# Designing a minibinder for a pentapeptide repeat protein

The target is a pentapeptide repeat-containing protein from Chloroflexota.

Target sequence: MNKNHLEIILKSDFKDIENWHEQNQYEELDLSGAFFSGKDFSKFDFSRSILDHSTFIDCNLDETVFNSVKFRNATIENVSAKKSIFNRTNFFNSNLKNIDFYGSKFYRCVFTDAKIENISLKSTALYKVSWPATFNHLAN

Starting binder sequence: MSELEKDFRRFLRENRDKIPSYKFGTALHSFMYFAEMKHGLESEEVYKIILRVAERVNEEAARKLKIIKKWLFNY

Co-folded model of the target and the binder:
Amino acid sequence: MNKNHLEIILKSDFKDIENWHEQNQYEELDLSGAFFSGKDFSKFDFSRSILDHSTFIDCNLDETVFNSVKFRNATIENVSAKKSIFNRTNFFNSNLKNIDFYGSKFYRCVFTDAKIENISLKSTALYKVSWPATFNHLAN
Amino acid sequence: MSELEKDFRRFLRENRDKIPSYKFGTALHSFMYFAEMKHGLESEEVYKIILRVAERVNEEAARKLKIIKKWLFNY
């Protein structure tokens, strides 16, 4: 975890995050282990963030970008993530519960060993997504 | 010139304003998906071709492709 990165995420709106990316092009946000509850992160660009072991509970992630994001061993629960982009996003061994992914795009994402309960994949685009063996994505 | 090379040259023209911006990285992720799907190529092969094109026509795009390479293939 980089505490300065966490402070920036917590005090910023999505426009402030865009400005941060312009000033720090292609730097990784180290948010490993961060705990987020009840946050509105809609339209944020989290690209290249390390969110391993993080927690998102009761958050809004609508219209958010997660290109090359790591969510290994993360917990994501009671989250709206509509019309979001997940390109090369790694959800290895994550806990995913009560998530609405309506209209989102998943390209080359990894959900290996993820524990998935009650997610919506309605109107999603899926390309080369690795699902856990126990999950039937066609039923969701 | 292959169809992929033509596609990428068009991509660079259409996204010229994004090339100096961090938003070029997001546009490149979208192009990689499009190219892999359309041309039946793996990510590394697409990258190799588009880097060669960028080196010929846009030095800044080529530099950024080299910087972001590690995220174009990682999970």
């Amino acid at each position: 975890m980089n505490k300065n990165h966490l402070e920036i995420i917590l005090k910023s709106d999505f426009k402030d995050i865009e400005n941060w990316h312009e000033q720090n092009q292609y730097e990784e946000l180290d948010l490993s282990g961060a705990f987020f509850s009840g946050k509105d992160f809609s339209k944020f660009d989290f690209s290249r963030s390390i969110l391993d072991h993080s927690t998102f509970i009761d958050c809004n992630l609508d219209e958010t970008v997660f290109n090359s994001v790591k969510f290994r061993n993360a917990t994501i629960e009671n989250v709206s993530a509509k019309k979001s982009i997940f390109n090369r996003t790694n959800f290895f061994n994550s806990n995913l519960k009560n998530i609405d992914f309506y209209g989102s795009k998943f390209y080359r994402c990894v959900f290996t060993d993820a524990k998935i309960e009650n997610i919506s994949l309605k109107s999603t685009a899926l390309y080369k997504v690795s699902w856990p063996a126990t999950f039937n994505h066609l039923a969701n | 010139m292959s169809e992929l090379e033509k596609d990428f040259r068009r991509f660079l023209r259409e996204n010229r304003d994004k090339i100096p911006s961090y938003k070029f990285g997001t546009a490149l992720h979208s192009f990689m998906y499009f190219a892999e799907m359309k041309h039946g190529l793996e990510s590394e092969e697409v990258y190799k071709i588009i880097l060669r094109v960028a080196e010929r026509v846009n030095e800044e795009a080529a530099r950024k492709l080299k910087i972001i390479k590690k995220w174009l293939f990682n999970y």

All structures and binding effects described here are computed predictions, not measurements.

## Round 1: H29Q

The binder's His29, in helix 2, packs against the target's Asn67 and Asn87 and hydrogen-bonds to Ser68 and Asn87. What happens with glutamine there?

Result: The replacement is predicted to be neutral, so His29 stays. Gln29 loses Asn87 but hydrogen-bonds to both Asn67 and Ser68, probably an even trade.

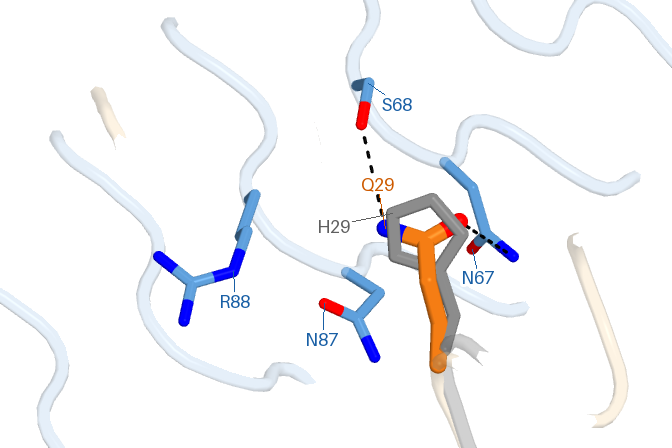
H29Q near the target's Asn67, Ser68, Asn87 and Arg88, with the old side chain gray, the new one orange and target residues blue. Each close-up shows one of several predicted models, with close polar atoms joined by dashes; the text counts only contacts that most of the models share.

## Round 2: S43G

In binder helix 3, Ser43 hydrogen-bonds to the target's Arg88 and Arg108. How does glycine fare?

Result: Predicted binding is essentially unchanged, and Ser43 remains. Gly43 only grazes Arg108, while the binder's Glu36 gains a salt bridge to the target's Lys128, which may compensate.

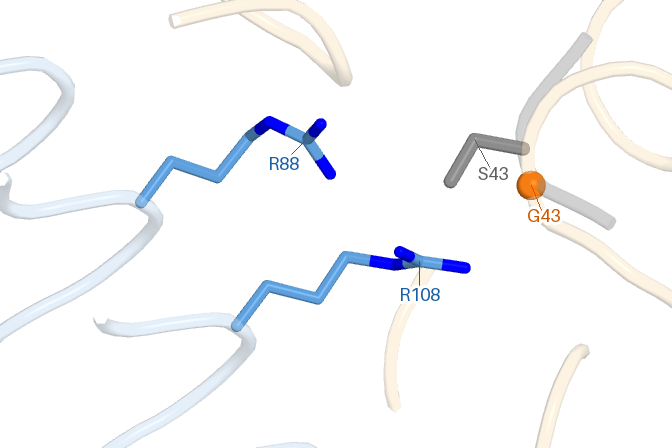
S43G beside the target's Arg88 and Arg108.

## Round 3: Y33F

Tyr33, on binder helix 2, rests against the target's Tyr107 and Tyr127. What does removing its hydroxyl do?

Result: The effect is predicted to be neutral, and tyrosine is retained. Phe33 touches both target tyrosines, suggesting that the ring does the work. Elsewhere, the binder's Lys64 stops packing on the target's Tyr26.

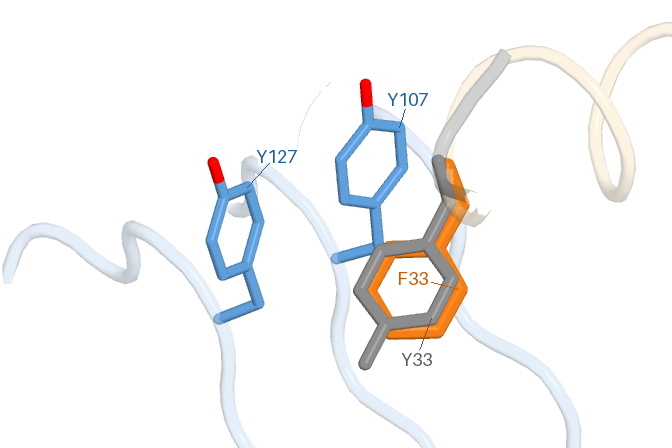
Y33F with the target's Tyr107 and Tyr127.

## Round 4: W71L

Trp71, in binder helix 4, packs against the target's Tyr26, Glu28, Arg48 and Ser68, hydrogen-bonding to Glu28 and, through the backbone, Ser68. How does leucine compare?

Result: It is predicted to weaken binding and is dropped. Leu71 keeps only the Arg48 packing and the backbone bond. A smaller, nonpolar side chain probably covers too little of this patch, and it cannot bond to Glu28.

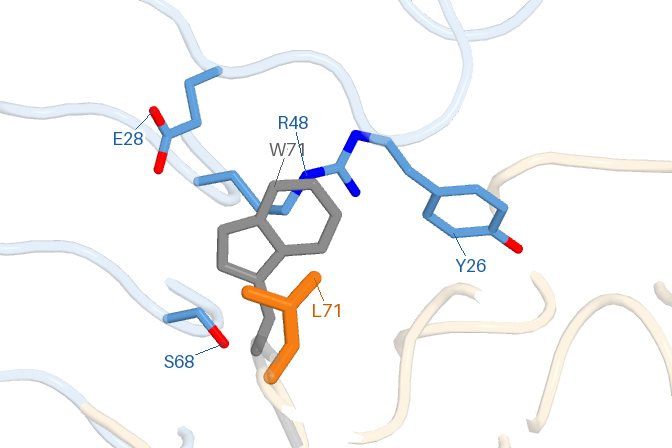
W71L among the target's Tyr26, Glu28, Arg48 and Ser68.

## Round 5: E42K

From a binder loop, Glu42 forms salt bridges with the target's Arg108 and Lys128. What follows from reversing its charge?

Result: The reversal is predicted to be neutral and is not adopted. Lys42 has no lasting contact with the target. These bridges seem dispensable, perhaps because a loop lets lysine turn toward solvent.

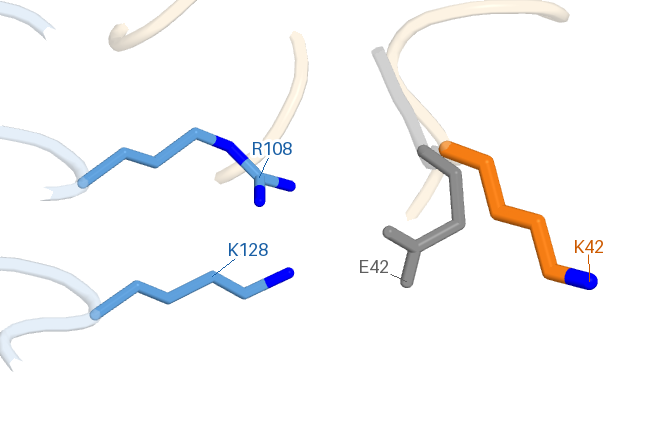
E42K near the target's Arg108 and Lys128.

## Round 6: E36K

Glu36, on binder helix 2, forms salt bridges with the target's Arg88 and Arg108. What does lysine do here?

Result: It is predicted to be strongly deleterious, so Glu36 stays. The binder can no longer be placed reliably on the target. The helix plausibly holds the new positive charge close to the arginines, which repel it.

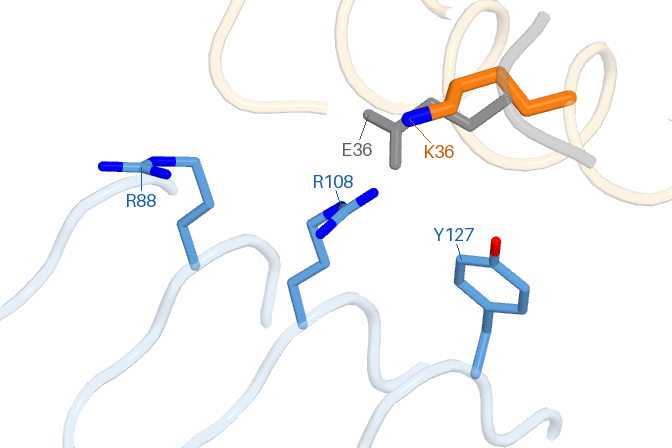
E36K with the target's Arg88, Arg108 and Tyr127.

## Round 7: W71Y

The binder's Trp71 spans the target's Tyr26, Glu28, Arg48 and Ser68. How does tyrosine compare?

Result: W71Y is predicted to strengthen binding and joins the best design so far. Tyr71 gives up the Tyr26 packing but keeps the other three partners and both hydrogen bonds. Its ring and hydroxyl may fit this polar patch better, though the contacts alone do not explain the gain.

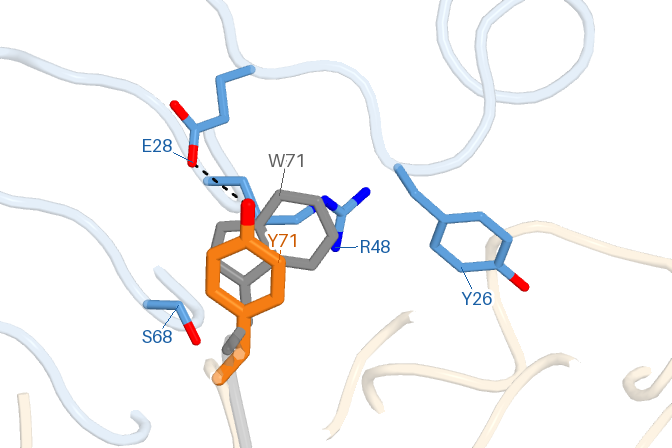
W71Y among the target's Tyr26, Glu28, Arg48 and Ser68.

## Round 8: Y75W

Tyr75, at the binder's tail, makes no consistent target contact. What difference does tryptophan make?

Result: Predicted binding is about the same, and Tyr75 stays. Trp75 does pack against the target's Arg88, Asn90 and Val110, but ordering a mobile tail may cost as much as those contacts return.

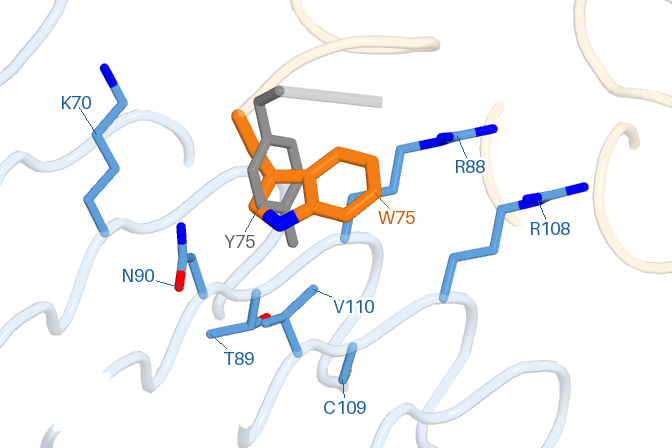
Y75W near the target's Arg88, Asn90, Arg108 and Val110.

## Round 9: L72R

Leu72, in binder helix 4, makes a backbone hydrogen bond with the target's Arg88. What happens when it becomes arginine?

Result: L72R is predicted to weaken binding greatly and is discarded. No trustworthy binding arrangement emerges. Extra length and positive charge near the target's Arg48 and Arg88 are possible causes.

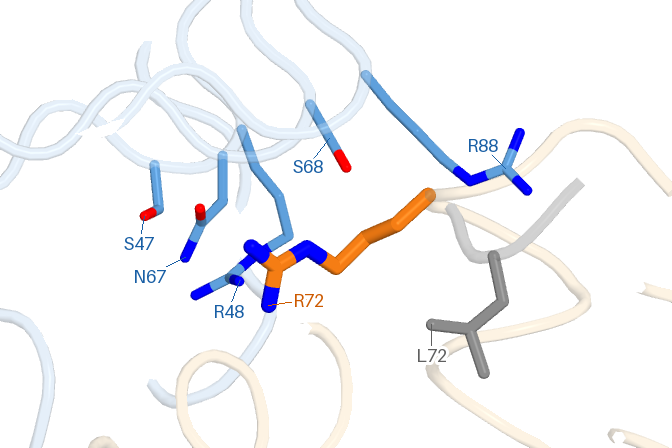
L72R laid onto the earlier design's pose, with the target's Arg48, Ser68 and Arg88.

## Round 10: Y22H

Tyr22, on binder helix 2, packs against the target's Glu18, His21, Glu22 and Gln25, with a backbone hydrogen bond to Glu22. How does histidine fare?

Result: The prediction is deleterious, so Tyr22 remains. His22 keeps most contacts but swaps packing on Glu18 for a hydrogen bond. The larger ring probably covers this end of the target's helix better.

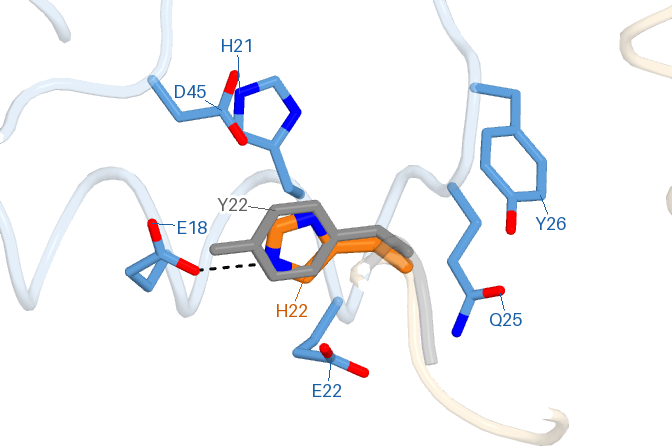
Y22H against the target's Glu18, His21, Glu22 and Gln25.

## Round 11: E36Y

In the best design so far, the binder's Glu36 bridges to the target's Arg108 and Lys128, hydrogen-bonds to Tyr107 and packs on Tyr107 and Tyr127. What does tyrosine do in its place?

Result: Binding is predicted to weaken, and the replacement is dropped. Tyr36 only leans on Lys128, and the binder's Ser43 loses its bond to Arg108. A neutral ring apparently cannot stand in for the carboxylate.

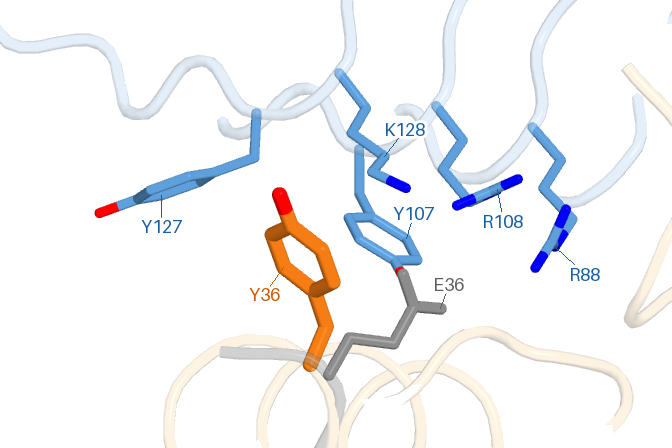
E36Y among the target's Tyr107, Arg108, Tyr127 and Lys128.

## Round 12: E36K

With Tyr71 in the binder, Glu36 pairs with the target's Arg108 and Lys128. How does lysine fare in this setting?

Result: Once more it is predicted to be strongly deleterious and is set aside. The modelled placement is again uncertain, consistent with repulsion between like charges.

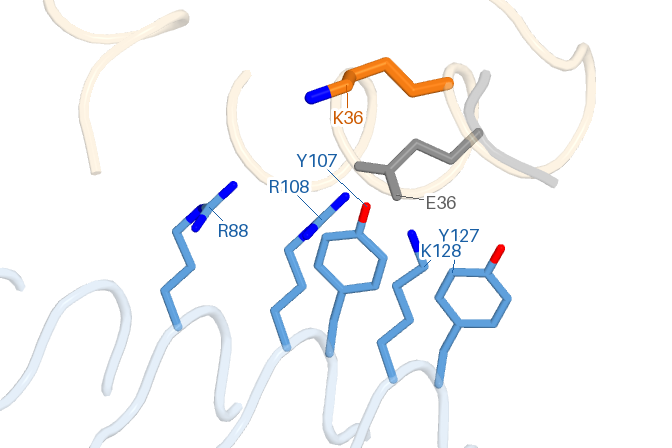
E36K near the target's Arg88, Arg108 and Lys128.

## Round 13: S43L

The binder's Ser43 hydrogen-bonds to the target's Arg88 and Arg108. What does a nonpolar leucine change?

Result: S43L is predicted to be neutral and is not kept. Leu43 packs on Arg108, while the binder loses both Glu42 salt bridges and Met37's contact with the target's Tyr127. As with glycine, the serine hydroxyl appears optional.

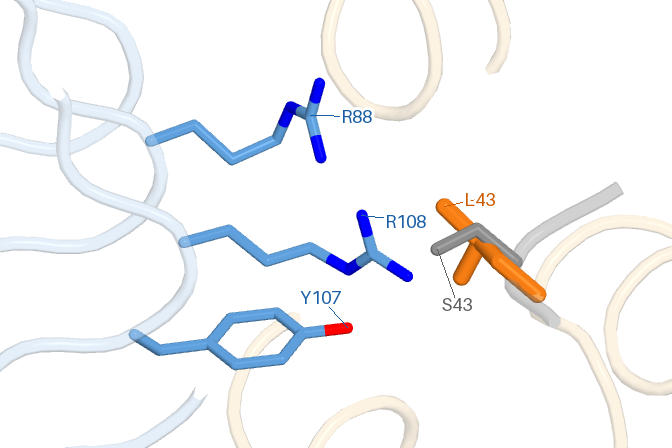
S43L beside the target's Arg88, Tyr107 and Arg108.

## Round 14: E36N

The binder's Glu36 combines salt bridges to the target's Arg108 and Lys128 with contacts to Tyr107 and Tyr127. How does asparagine compare?

Result: It is predicted to weaken binding sharply, so glutamate stays. Asn36 hydrogen-bonds to Tyr107 and Arg108 and packs on Tyr127, but forms no salt bridges. Together with tyrosine and lysine, this points to negative charge as the key, though length may also matter.

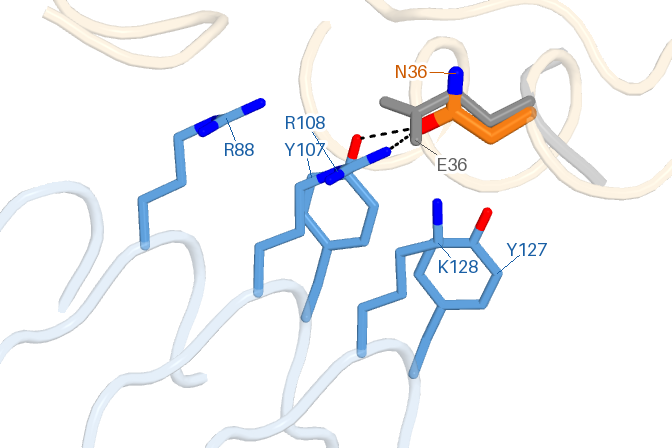
E36N among the target's Tyr107, Arg108, Tyr127 and Lys128.

## Round 15: H29N

The binder's His29 now just packs against the target's Asn67 and Asn87. What happens with asparagine?

Result: H29N is predicted to be beneficial and is carried forward. Asn29 keeps the Asn87 contact and hydrogen-bonds to the target's Arg88, against which the binder's Leu72 now packs. Binder Tyr71 shifts its hydrogen bond from the target's Glu28 to the Tyr26 backbone. The short amide may position Arg88 in a way that histidine and the longer glutamine do not.

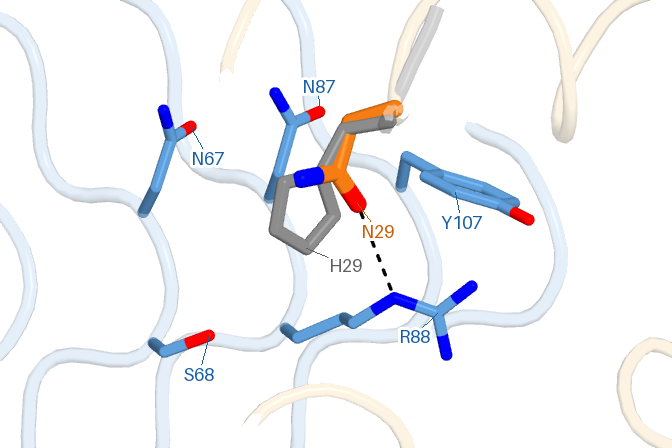
H29N near the target's Asn67, Asn87 and Arg88.

## Round 16: L72Y

The binder's Leu72 both packs on the target's Arg88 and bonds to it through the backbone. How does tyrosine fare?

Result: The replacement is predicted to be deleterious, and leucine stays. Tyr72 keeps both contacts, but the binder's Asn29 loses its bond to Arg88. The bulkier ring may nudge that arginine aside.

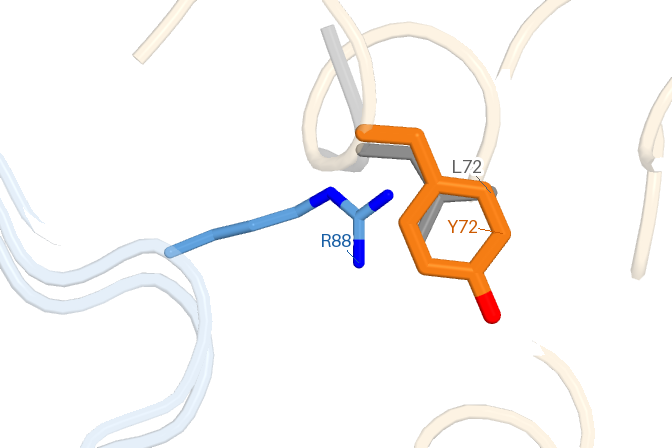
L72Y beside the target's Arg88.

## Round 17: L72G

The binder's Leu72 meets the target's Arg88 through packing and a backbone bond. What does glycine do here?

Result: Predicted binding is much weaker, with no dependable placement of the binder, and L72G is discarded. Glycine removes the packing and may loosen helix 4. With arginine and tyrosine also unfavorable, a medium-sized nonpolar residue seems to fit best.

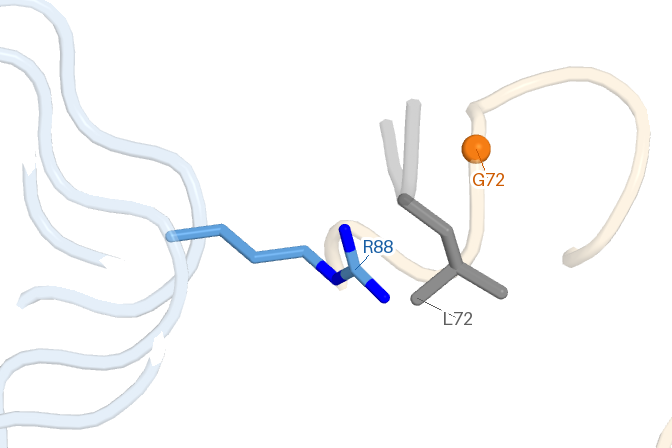
L72G beside the target's Arg88.

## Round 18: Y71H

The binder's Tyr71 packs against the target's Glu28, Arg48 and Ser68 and hydrogen-bonds to Ser68 and the Tyr26 backbone. How does histidine compare?

Result: Y71H is predicted to weaken binding, so Tyr71 remains. His71 keeps both bonds but, like leucine, stops packing on Ser68, suggesting that a larger ring is needed. The binder's Thr26 and Asn29 also lose their bonds to the target's Asn67 and Arg88, respectively.

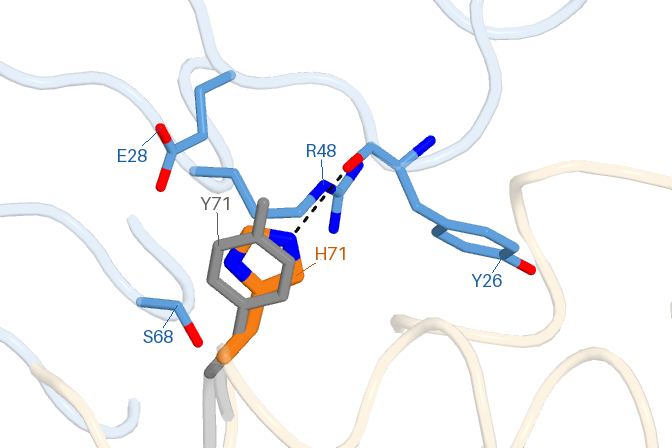
Y71H among the target's Tyr26, Glu28, Arg48 and Ser68.

## Round 19: M37K

Met37, on binder helix 2, packs against the target's Tyr127. What happens with lysine?

Result: M37K is predicted to strengthen binding and is kept. Lys37 packs on the same tyrosine, and the binder's Tyr71 regains its bond to the target's Glu28. Lysine may lay its carbon chain on the ring with its charge in water, but the local contacts leave the gain unexplained.

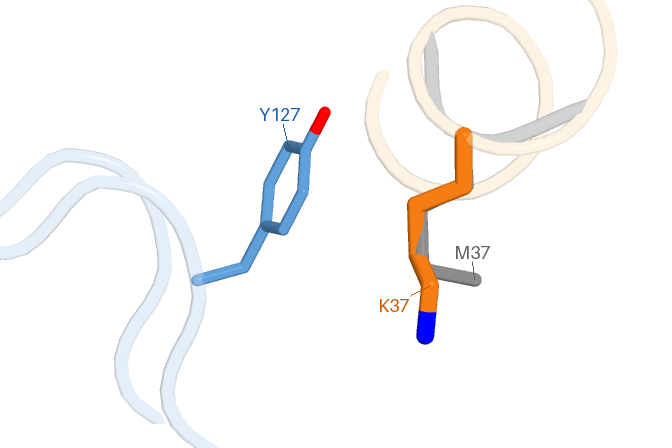
M37K against the target's Tyr127.

## What this target wants

The best design overall carries W71Y+H29N+M37K. It is predicted to bind far more strongly than the start, with a confidently modelled interface.

Final binder sequence: MSELEKDFRRFLRENRDKIPSYKFGTALNSFMYFAEKKHGLESEEVYKIILRVAERVNEEAARKLKIIKKYLFNY

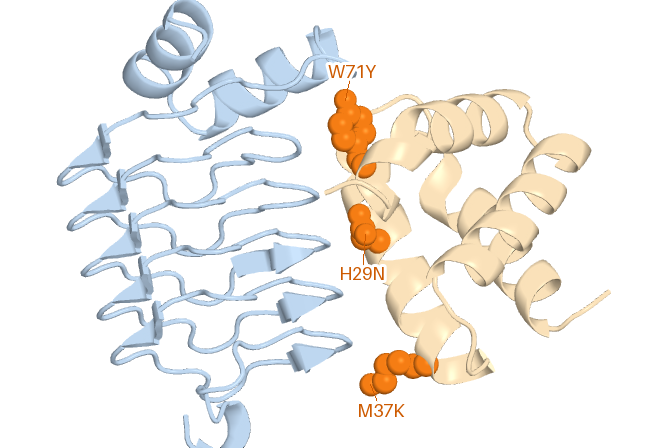
The final complex, with the target pale blue, the binder pale orange and side chains that differ from the start as orange spheres.

Binder helices 2 and 4 carry most of the interface. On helix 2, the predictions favor a negatively charged Glu36 facing the target's basic patch around Arg108, and a short polar Asn29 bonding to Arg88. They also favor the broad ring of Tyr22 against the target's helix and Lys37 on Tyr127, while either tyrosine or phenylalanine serves at binder position 33.

On helix 4, they favor Tyr71 across the target's Glu28, Arg48 and Ser68, and a medium-sized nonpolar Leu72 beside Arg88. Binder positions 42, 43 and 75 tolerate the replacements tried, so gaining or losing a contact need not change predicted binding.

The predictions argue against removing or reversing the charge at binder position 36, against histidine at 22, against leucine or histidine at 71, and against arginine, tyrosine or glycine at 72.